The target is a DUF3090 family protein from Chloroflexota.

Target sequence: MKDREKYLNLGECFKIIPNSYGKPGNRTFIIEIFCNNHYIKLWLEKQQLALMFQDVKKFEEFNKNKFIENINLSKSKTQLEYKLIDFAIEYQSDEDYIDFYFVAVDNDDKTLAATFMYKNIQAQKTSQEALSIVSKGRPTCGLCFNPINLEGHFCIKLNGHIENVKIV

Starting minibinder: MTEVTMEDDDGNEKEATIYDDDDDDDNDDKNYFYASLLAPTKNKKGKKRQIFISQRVKKDENGKPKPQKFKLKEWLKRIDEKQ

Co-folded model of the target and the binder:
Amino acid sequence: MKDREKYLNLGECFKIIPNSYGKPGNRTFIIEIFCNNHYIKLWLEKQQLALMFQDVKKFEEFNKNKFIENINLSKSKTQLEYKLIDFAIEYQSDEDYIDFYFVAVDNDDKTLAATFMYKNIQAQKTSQEALSIVSKGRPTCGLCFNPINLEGHFCIKLNGHIENVKIV
Amino acid sequence: MTEVTMEDDDGNEKEATIYDDDDDDDNDDKNYFYASLLAPTKNKKGKKRQIFISQRVKKDENGKPKPQKFKLKEWLKRIDEKQ
């Protein structure tokens, strides 16, 4: 018998919706994952959300499609909730999809290991949404890609000036 | 984002990325960084692929990443078994 943890192939994901709850400094973050036969709420930390979708953004250059399909969301009444432990993201050359792999736990410490595939163009839209949530809706600097506060930011590409950098 | 040098589970040095936003901490655990490692490789059919692996990294007493290894082989094995 293999000692590999059982994992679930969720098939194609057609939408990931990132969200946050609470006030800055005390927020919690989720992604809702809508697959053909599964709906999963995945709680995660700010760092995890940021890394996940920064990594997704690195695959933008391989996207061959120009158009995002609009998908009607249908949601099971089942509320499967997990907290993310680890994840990996795979892009295979010349594919239209990004494969996601994750390990997560429920409230009873029961583990879910799962995978799904998500169209690169949809993933790029989700990346924009997720990174906007992480930065609290602040625009990003076009030089260093850190968020820009209303009072400015430290930009290592501008030799540490804290003056506002306008992003068009 | 900050790049740091870490080892994979074969002892090879790799660059990993750590998220280190300078705004208010939210409910993230302050004892850890999360790090992401890019691994360009081939799948079991020989097709080129790129894999990002995320992993929690403990902080030392100075707030720096502790030495620990990325589970690169373990993740590749899981991914290849899905195929």

All structures and binding outcomes here are computed predictions, not measurements.

What does valine in place of Ser54 do? This binder strand residue lies against the target's Phe87 and pairs with its backbone.

Result: The design ranks better and becomes the working design. Val54 keeps those contacts and also reaches the target's Leu51. A branched, nonpolar side chain probably suits both the strand and these greasy neighbours.

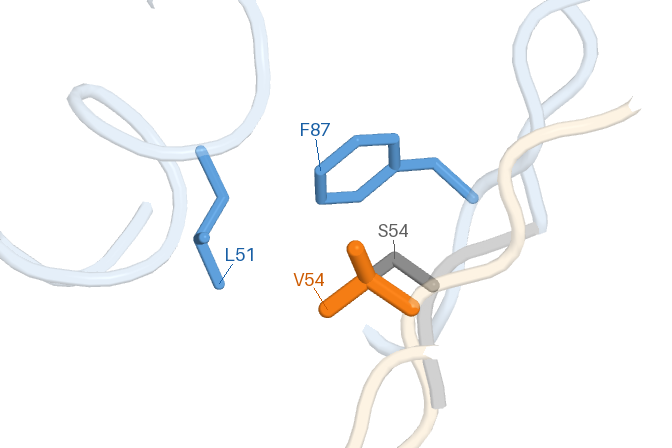
Valine in place of Ser54 by the target's Leu51 and Phe87, with the old side chain gray, the new one orange and target residues blue. Only one of the repeated predictions is pictured each time, with dashes for its possible hydrogen bonds; the text counts only contacts that most of the models share.

What about isoleucine in place of Arg78, a binder helix residue resting on the target's Tyr7?

Result: The ranking is essentially unchanged, and Arg78 stays. Isoleucine also touches Tyr7, suggesting that this contact does not need a charge.

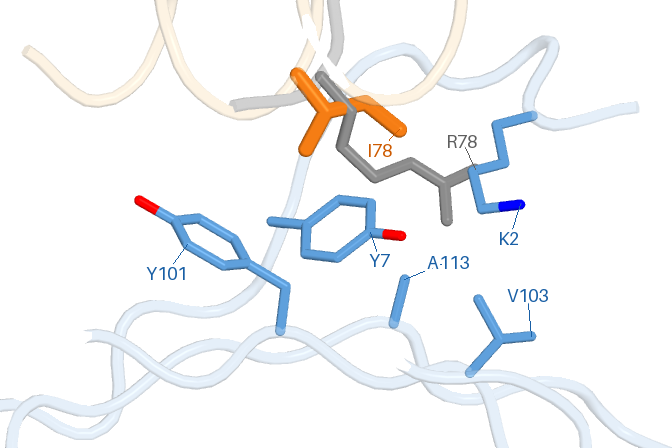
Isoleucine in place of Arg78, near the target's Tyr7, Tyr101 and Val103.

How does the binder fare with histidine in place of Asp25, alanine in place of Asp26 and tryptophan in place of Phe52? In a loop, Asp25 grazes the target, while Asp26 forms salt bridges with its Arg27 and Lys46 and hydrogen bonds with its backbone. Phe52, on a strand, touches the target's Leu51 and Ile89.

Result: The modelled interface deteriorates. His25 bonds to the backbone of the target's Gly25 and Trp52 reaches its Asp55, but Ala26 merely leans on its Glu45. Losing the aspartate's polar network is a plausible cause, though no mutation is isolated.

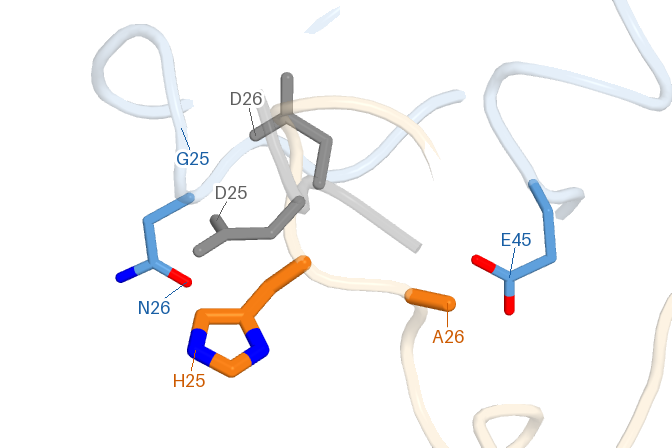
Alanine in place of Asp26 and histidine in place of Asp25 by the target's Gly25, Asn26 and Glu45, with the old binder overlaid on the new pose.

What follows from isoleucine in place of Asp23, arginine in place of Val54 and isoleucine in place of Arg56? The loop residue Asp23 touches the target's Pro147, Val54 sits on its Leu51 and Phe87, and Arg56 touches its Ile85 and bonds with Asp86.

Result: The design ranks far worse, and no reliable binding arrangement emerges. A long, charged arginine may fit poorly where valine sat, but the other mutations could contribute.

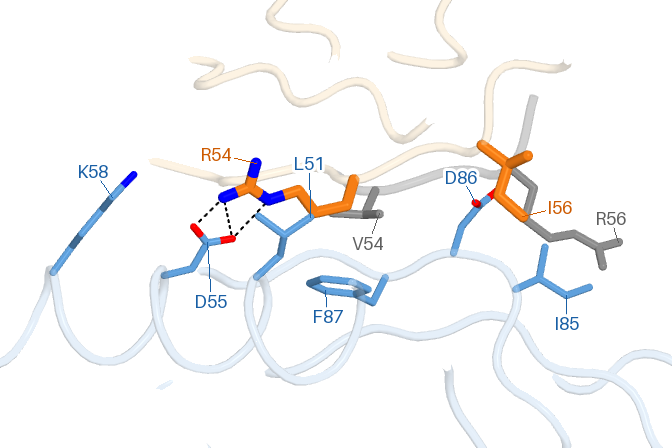
Arginine in place of Val54 and isoleucine in place of Arg56, near the target's Leu51, Asp55, Ile85 and Phe87.

And lysine in place of Val54 alone, against the target's Leu51 and Phe87?

Result: This is predicted to impair binding greatly. Lys54 keeps both contacts and even adds a salt bridge to the target's Asp55. The cost of holding a charge beside nonpolar residues may outweigh that gain.

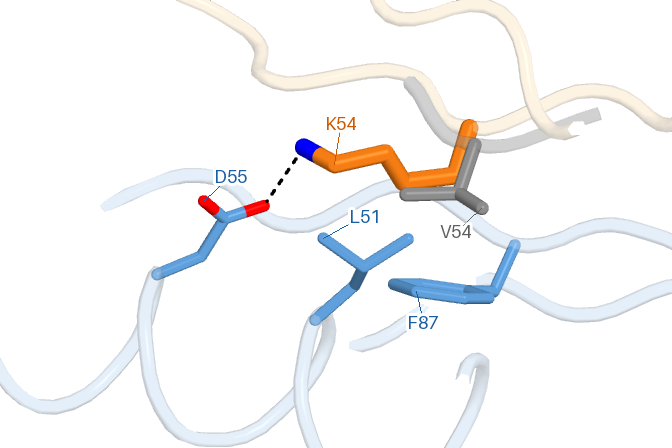
Lysine in place of Val54, with the target's Leu51, Asp55 and Phe87.

What comes of phenylalanine in place of Tyr34, valine in place of Ala35 and aspartate in place of Lys77? Tyr34, on a strand, lies against the target's Glu45, Gln47 and Gln48. Neither Ala35 beside it nor Lys77 in the helix has a consistent target contact.

Result: The modelled interface improves, and all three mutations enter the working design. Phe34 keeps the same neighbours, so the hydroxyl seems dispensable. Val35 and Asp77 remain out of steady contact, while the binder's Glu81 gains a salt bridge to the target's Arg4. The credit cannot be divided among the mutations.

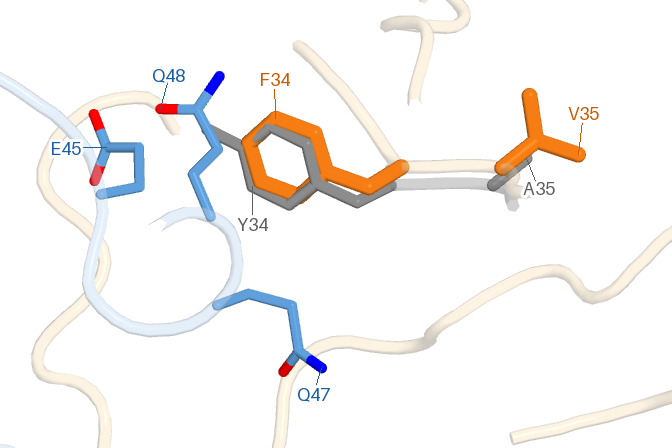
Phenylalanine in place of Tyr34 and valine in place of Ala35, near the target's Glu45, Gln47 and Gln48.

What is the effect of alanine in place of Phe52, which touches the target's Leu51 and pairs with the backbone of its Ile89?

Result: It is predicted to diminish binding. Ala52 keeps the backbone pairing but trades Leu51 for the target's Asp55. The binder shifts, and its Ile53, Gln55 and Arg56 lose packing contacts, so the ring probably helps seat the whole strand.

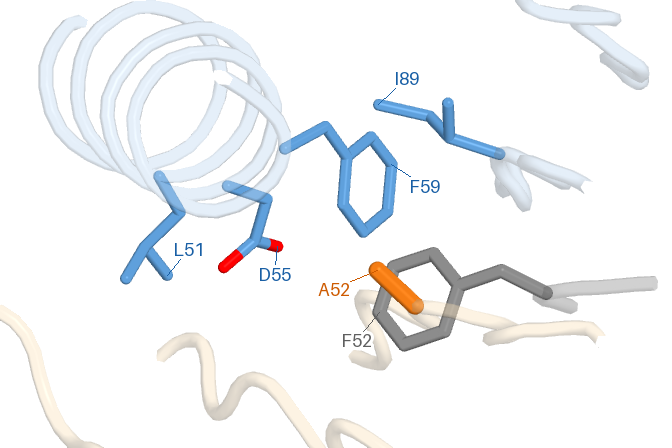
Alanine in place of Phe52, among the target's Leu51, Asp55, Phe59 and Ile89.

How does a design do with tyrosine in place of Gln50, alanine in place of Phe52 and isoleucine in place of Arg78? The strand residue Gln50 touches the target's Phe59 and pairs with the backbone of its Tyr91; Phe52 and Arg78 meet its Leu51 and Tyr7, respectively.

Result: It ranks worse. Tyr50 nestles among the target's Phe59, Phe62 and Tyr91, and Ile78 keeps Tyr7, but the added aromatic contact apparently cannot make up for the missing Phe52 ring.

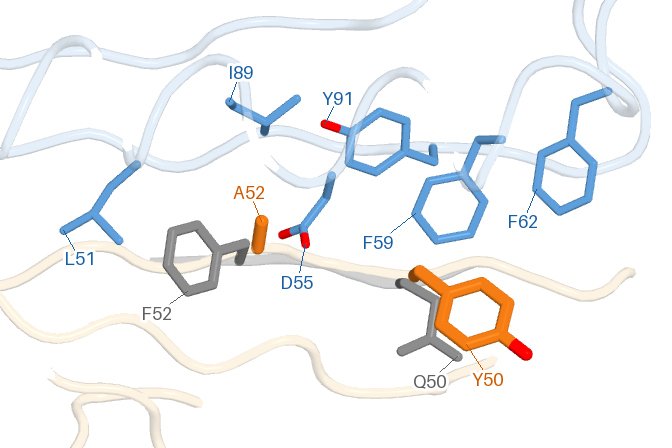
Tyrosine in place of Gln50 and alanine in place of Phe52, near the target's Leu51, Phe59, Phe62 and Tyr91.

What if tyrosine in place of Gln50 and alanine in place of Phe52 come with phenylalanine in place of Arg56? The old residues touch the target's Phe59, Leu51 and Ile85, respectively.

Result: The modelled interface deteriorates sharply, and the binder moves. Tyr50 reaches the target's Phe62, but Phe56 finds no lasting partner. Weakening the strand at both 52 and 56 may compound the damage.

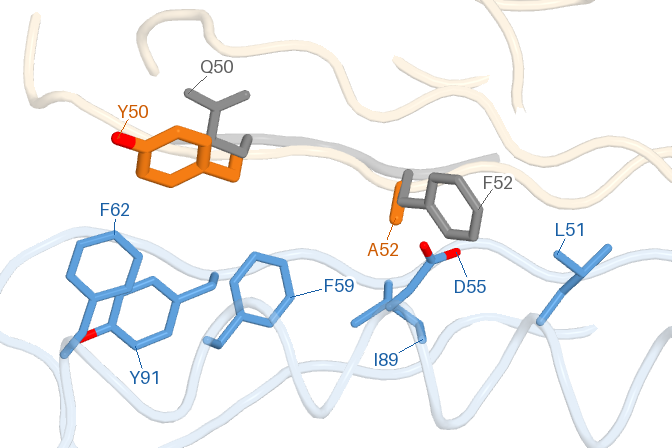
Tyrosine in place of Gln50 and alanine in place of Phe52, with the target's Asp55, Phe59, Phe62 and Ile89.

How about alanine in place of Phe52, phenylalanine in place of Arg56 and isoleucine in place of Arg78, giving up side chains that meet the target's Leu51, Ile85 and Tyr7?

Result: The combination is predicted to impair binding. The binder shifts, Ile78 holds on to Tyr7, and Phe56 only brushes the target's Asp86. The contacts do not explain why the drop is smaller than in the previous design.

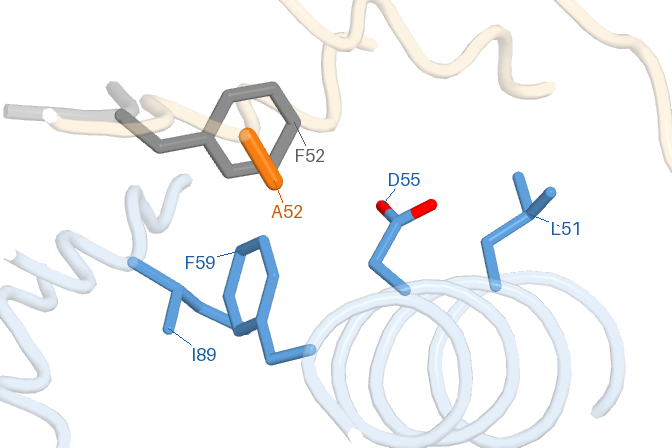
Alanine in place of Phe52, beside the target's Leu51, Asp55, Phe59 and Ile89.

What happens with glutamate in place of Lys48, a strand residue in faint contact with the target's Gln92 and Ser93?

Result: The design ranks far worse. Glu48 bonds with Ser93, but the binder is displaced, and its Tyr19, Asp26 and Phe34 lose contacts. Repulsion from the target's nearby Asp94 and Glu95 is one possible reason.

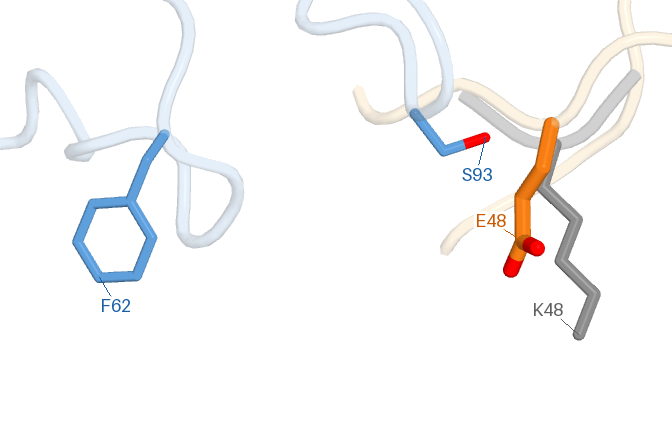
Glutamate in place of Lys48, with the target's Phe62 and Ser93.

What if glutamate in place of Lys48 joins tyrosine in place of Gln50 and alanine in place of Phe52? The old residues lie by the target's Ser93, Phe59 and Leu51, respectively.

Result: Binding is predicted to diminish. Glu48 again bonds with Ser93 and Tyr50 reaches the target's Phe62, but the binder shifts and loses packing farther along the strand. The penalty is milder than for Glu48 alone, so these effects do not simply add.

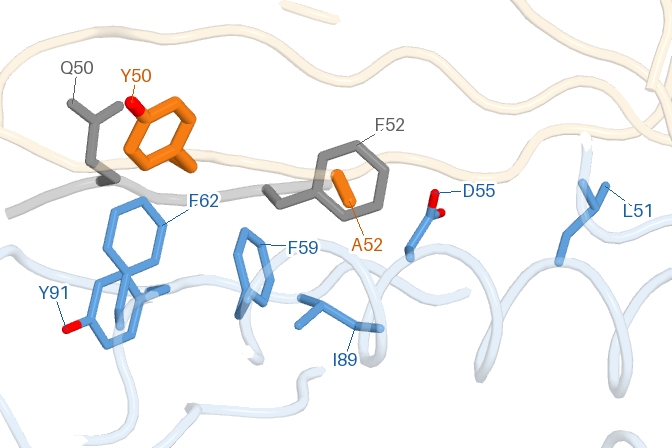
Tyrosine in place of Gln50 and alanine in place of Phe52, by the target's Leu51, Phe59, Phe62 and Tyr91.

What do alanine in place of Asp22, lysine in place of Arg49 and alanine in place of Gln50 bring? Asp22, in the loop, forms a salt bridge with the target's Lys46, Arg49 both lies against and bridges to its Glu90, and Gln50 touches its Phe59.

Result: The modelled interface deteriorates. Lys49 preserves its salt bridge without the packing, Ala22 loses Lys46, and Ala50 keeps only backbone pairing. These losses may all contribute.

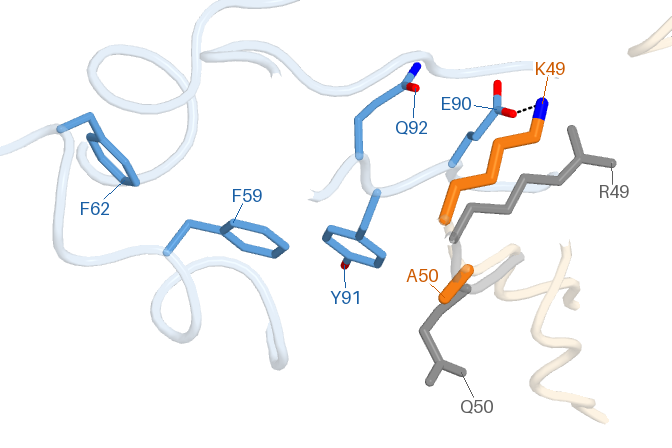
Alanine in place of Gln50 and lysine in place of Arg49, near the target's Phe59, Glu90 and Tyr91.

What about threonine in place of Ile18, a strand residue with no regular target contact?

Result: The design ranks worse. Thr18 makes no such contact either, so the interface offers no explanation; isoleucine may support the binder's own fold.

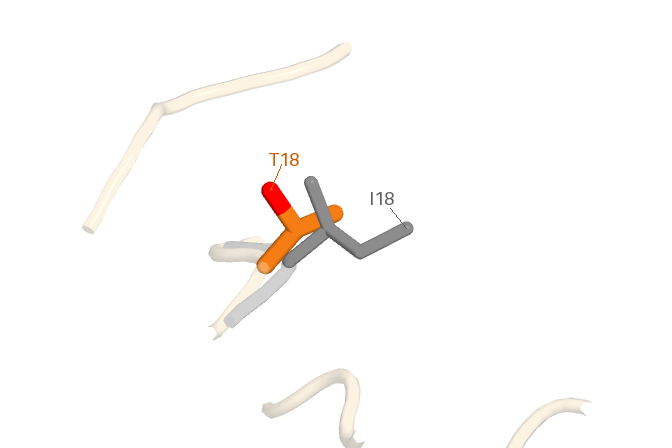
Threonine in place of Ile18, with no target residue close enough to draw.

How does the binder respond to serine in place of Phe34, threonine in place of Ile79 and leucine in place of Glu81? Phe34 covers the target's Glu45, Gln47 and Gln48, while in the helix Ile79 touches its Tyr101 and Glu81 bridges to its Arg4.

Result: The mutations are predicted to diminish binding severely. None of the new residues keeps a steady contact, and the binder shifts so that its Phe33 takes over Phe34's spot. Disrupting strand and helix contacts together probably unseats it.

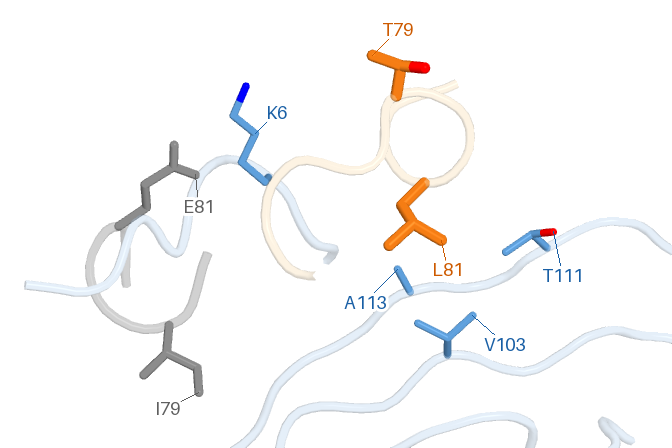
Leucine in place of Glu81 and threonine in place of Ile79 near the target's Lys6, Val103 and Ala113, with the old binder overlaid on the new pose.

What follows from lysine in place of Tyr19, tyrosine in place of Arg49 and histidine in place of Arg56? On the binder's strands, Tyr19 rests on the target's Gln47 and Leu51, Arg49 bridges to its Glu90, and Arg56 meets its Ile85 and Asp86.

Result: The design ranks far worse. His56 keeps its partners, but Tyr49 cannot form the salt bridge, Lys19 moves to the target's Asn146, and the binder's Phe34 loses its contacts as the pose changes. The lost ring and charge pair are both plausible causes.

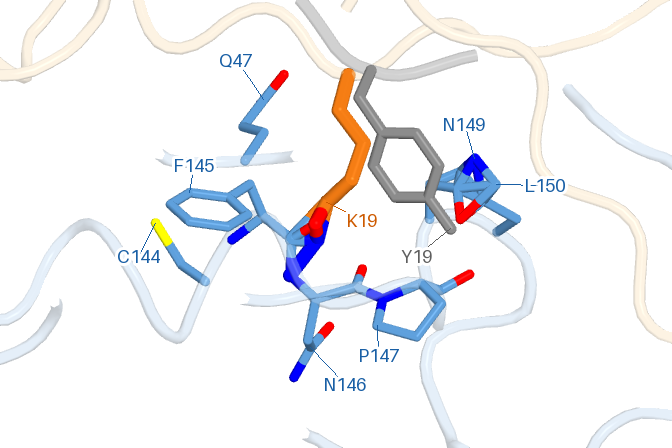
Lysine in place of Tyr19 with the target's Gln47, Asn146 and Pro147, the old binder overlaid on the new pose.

The best design overall carries Val54, Phe34, Val35 and Asp77. It ranks far better than the start, with a confidently predicted interface.

Final sequence: MTEVTMEDDDGNEKEATIYDDDDDDDNDDKNYFFVSLLAPTKNKKGKKRQIFIVQRVKKDENGKPKPQKFKLKEWLDRIDEKQ

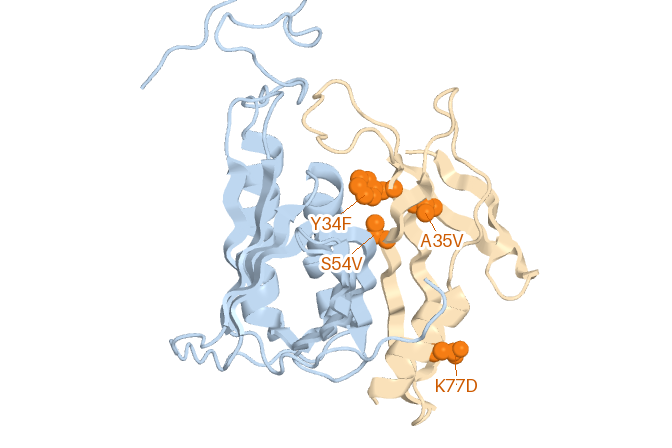
The final complex, with the target pale blue, the binder pale orange and side chains that differ from the start as orange spheres.

The predictions favor a binder strand paired with the target's Phe87, Ile89 and Tyr91, bearing a compact nonpolar residue at 54 and phenylalanine at 52 against the target's Leu51. Mostly on evidence from combined mutations, they also favor rings at binder positions 19 and 34 by the target's Gln47, aspartates at 22 and 26 facing its Lys46, and arginines at 49 and 56 by its Glu90 and Ile85.

In the binder's helix, Trp75, Ile79 and Glu81 meet the target's Phe87, Tyr101 and Arg4, and position 78 accepts arginine or isoleucine. The predictions disfavor positive charge at 54, glutamate at 48, alanine at 52 and threonine at 18.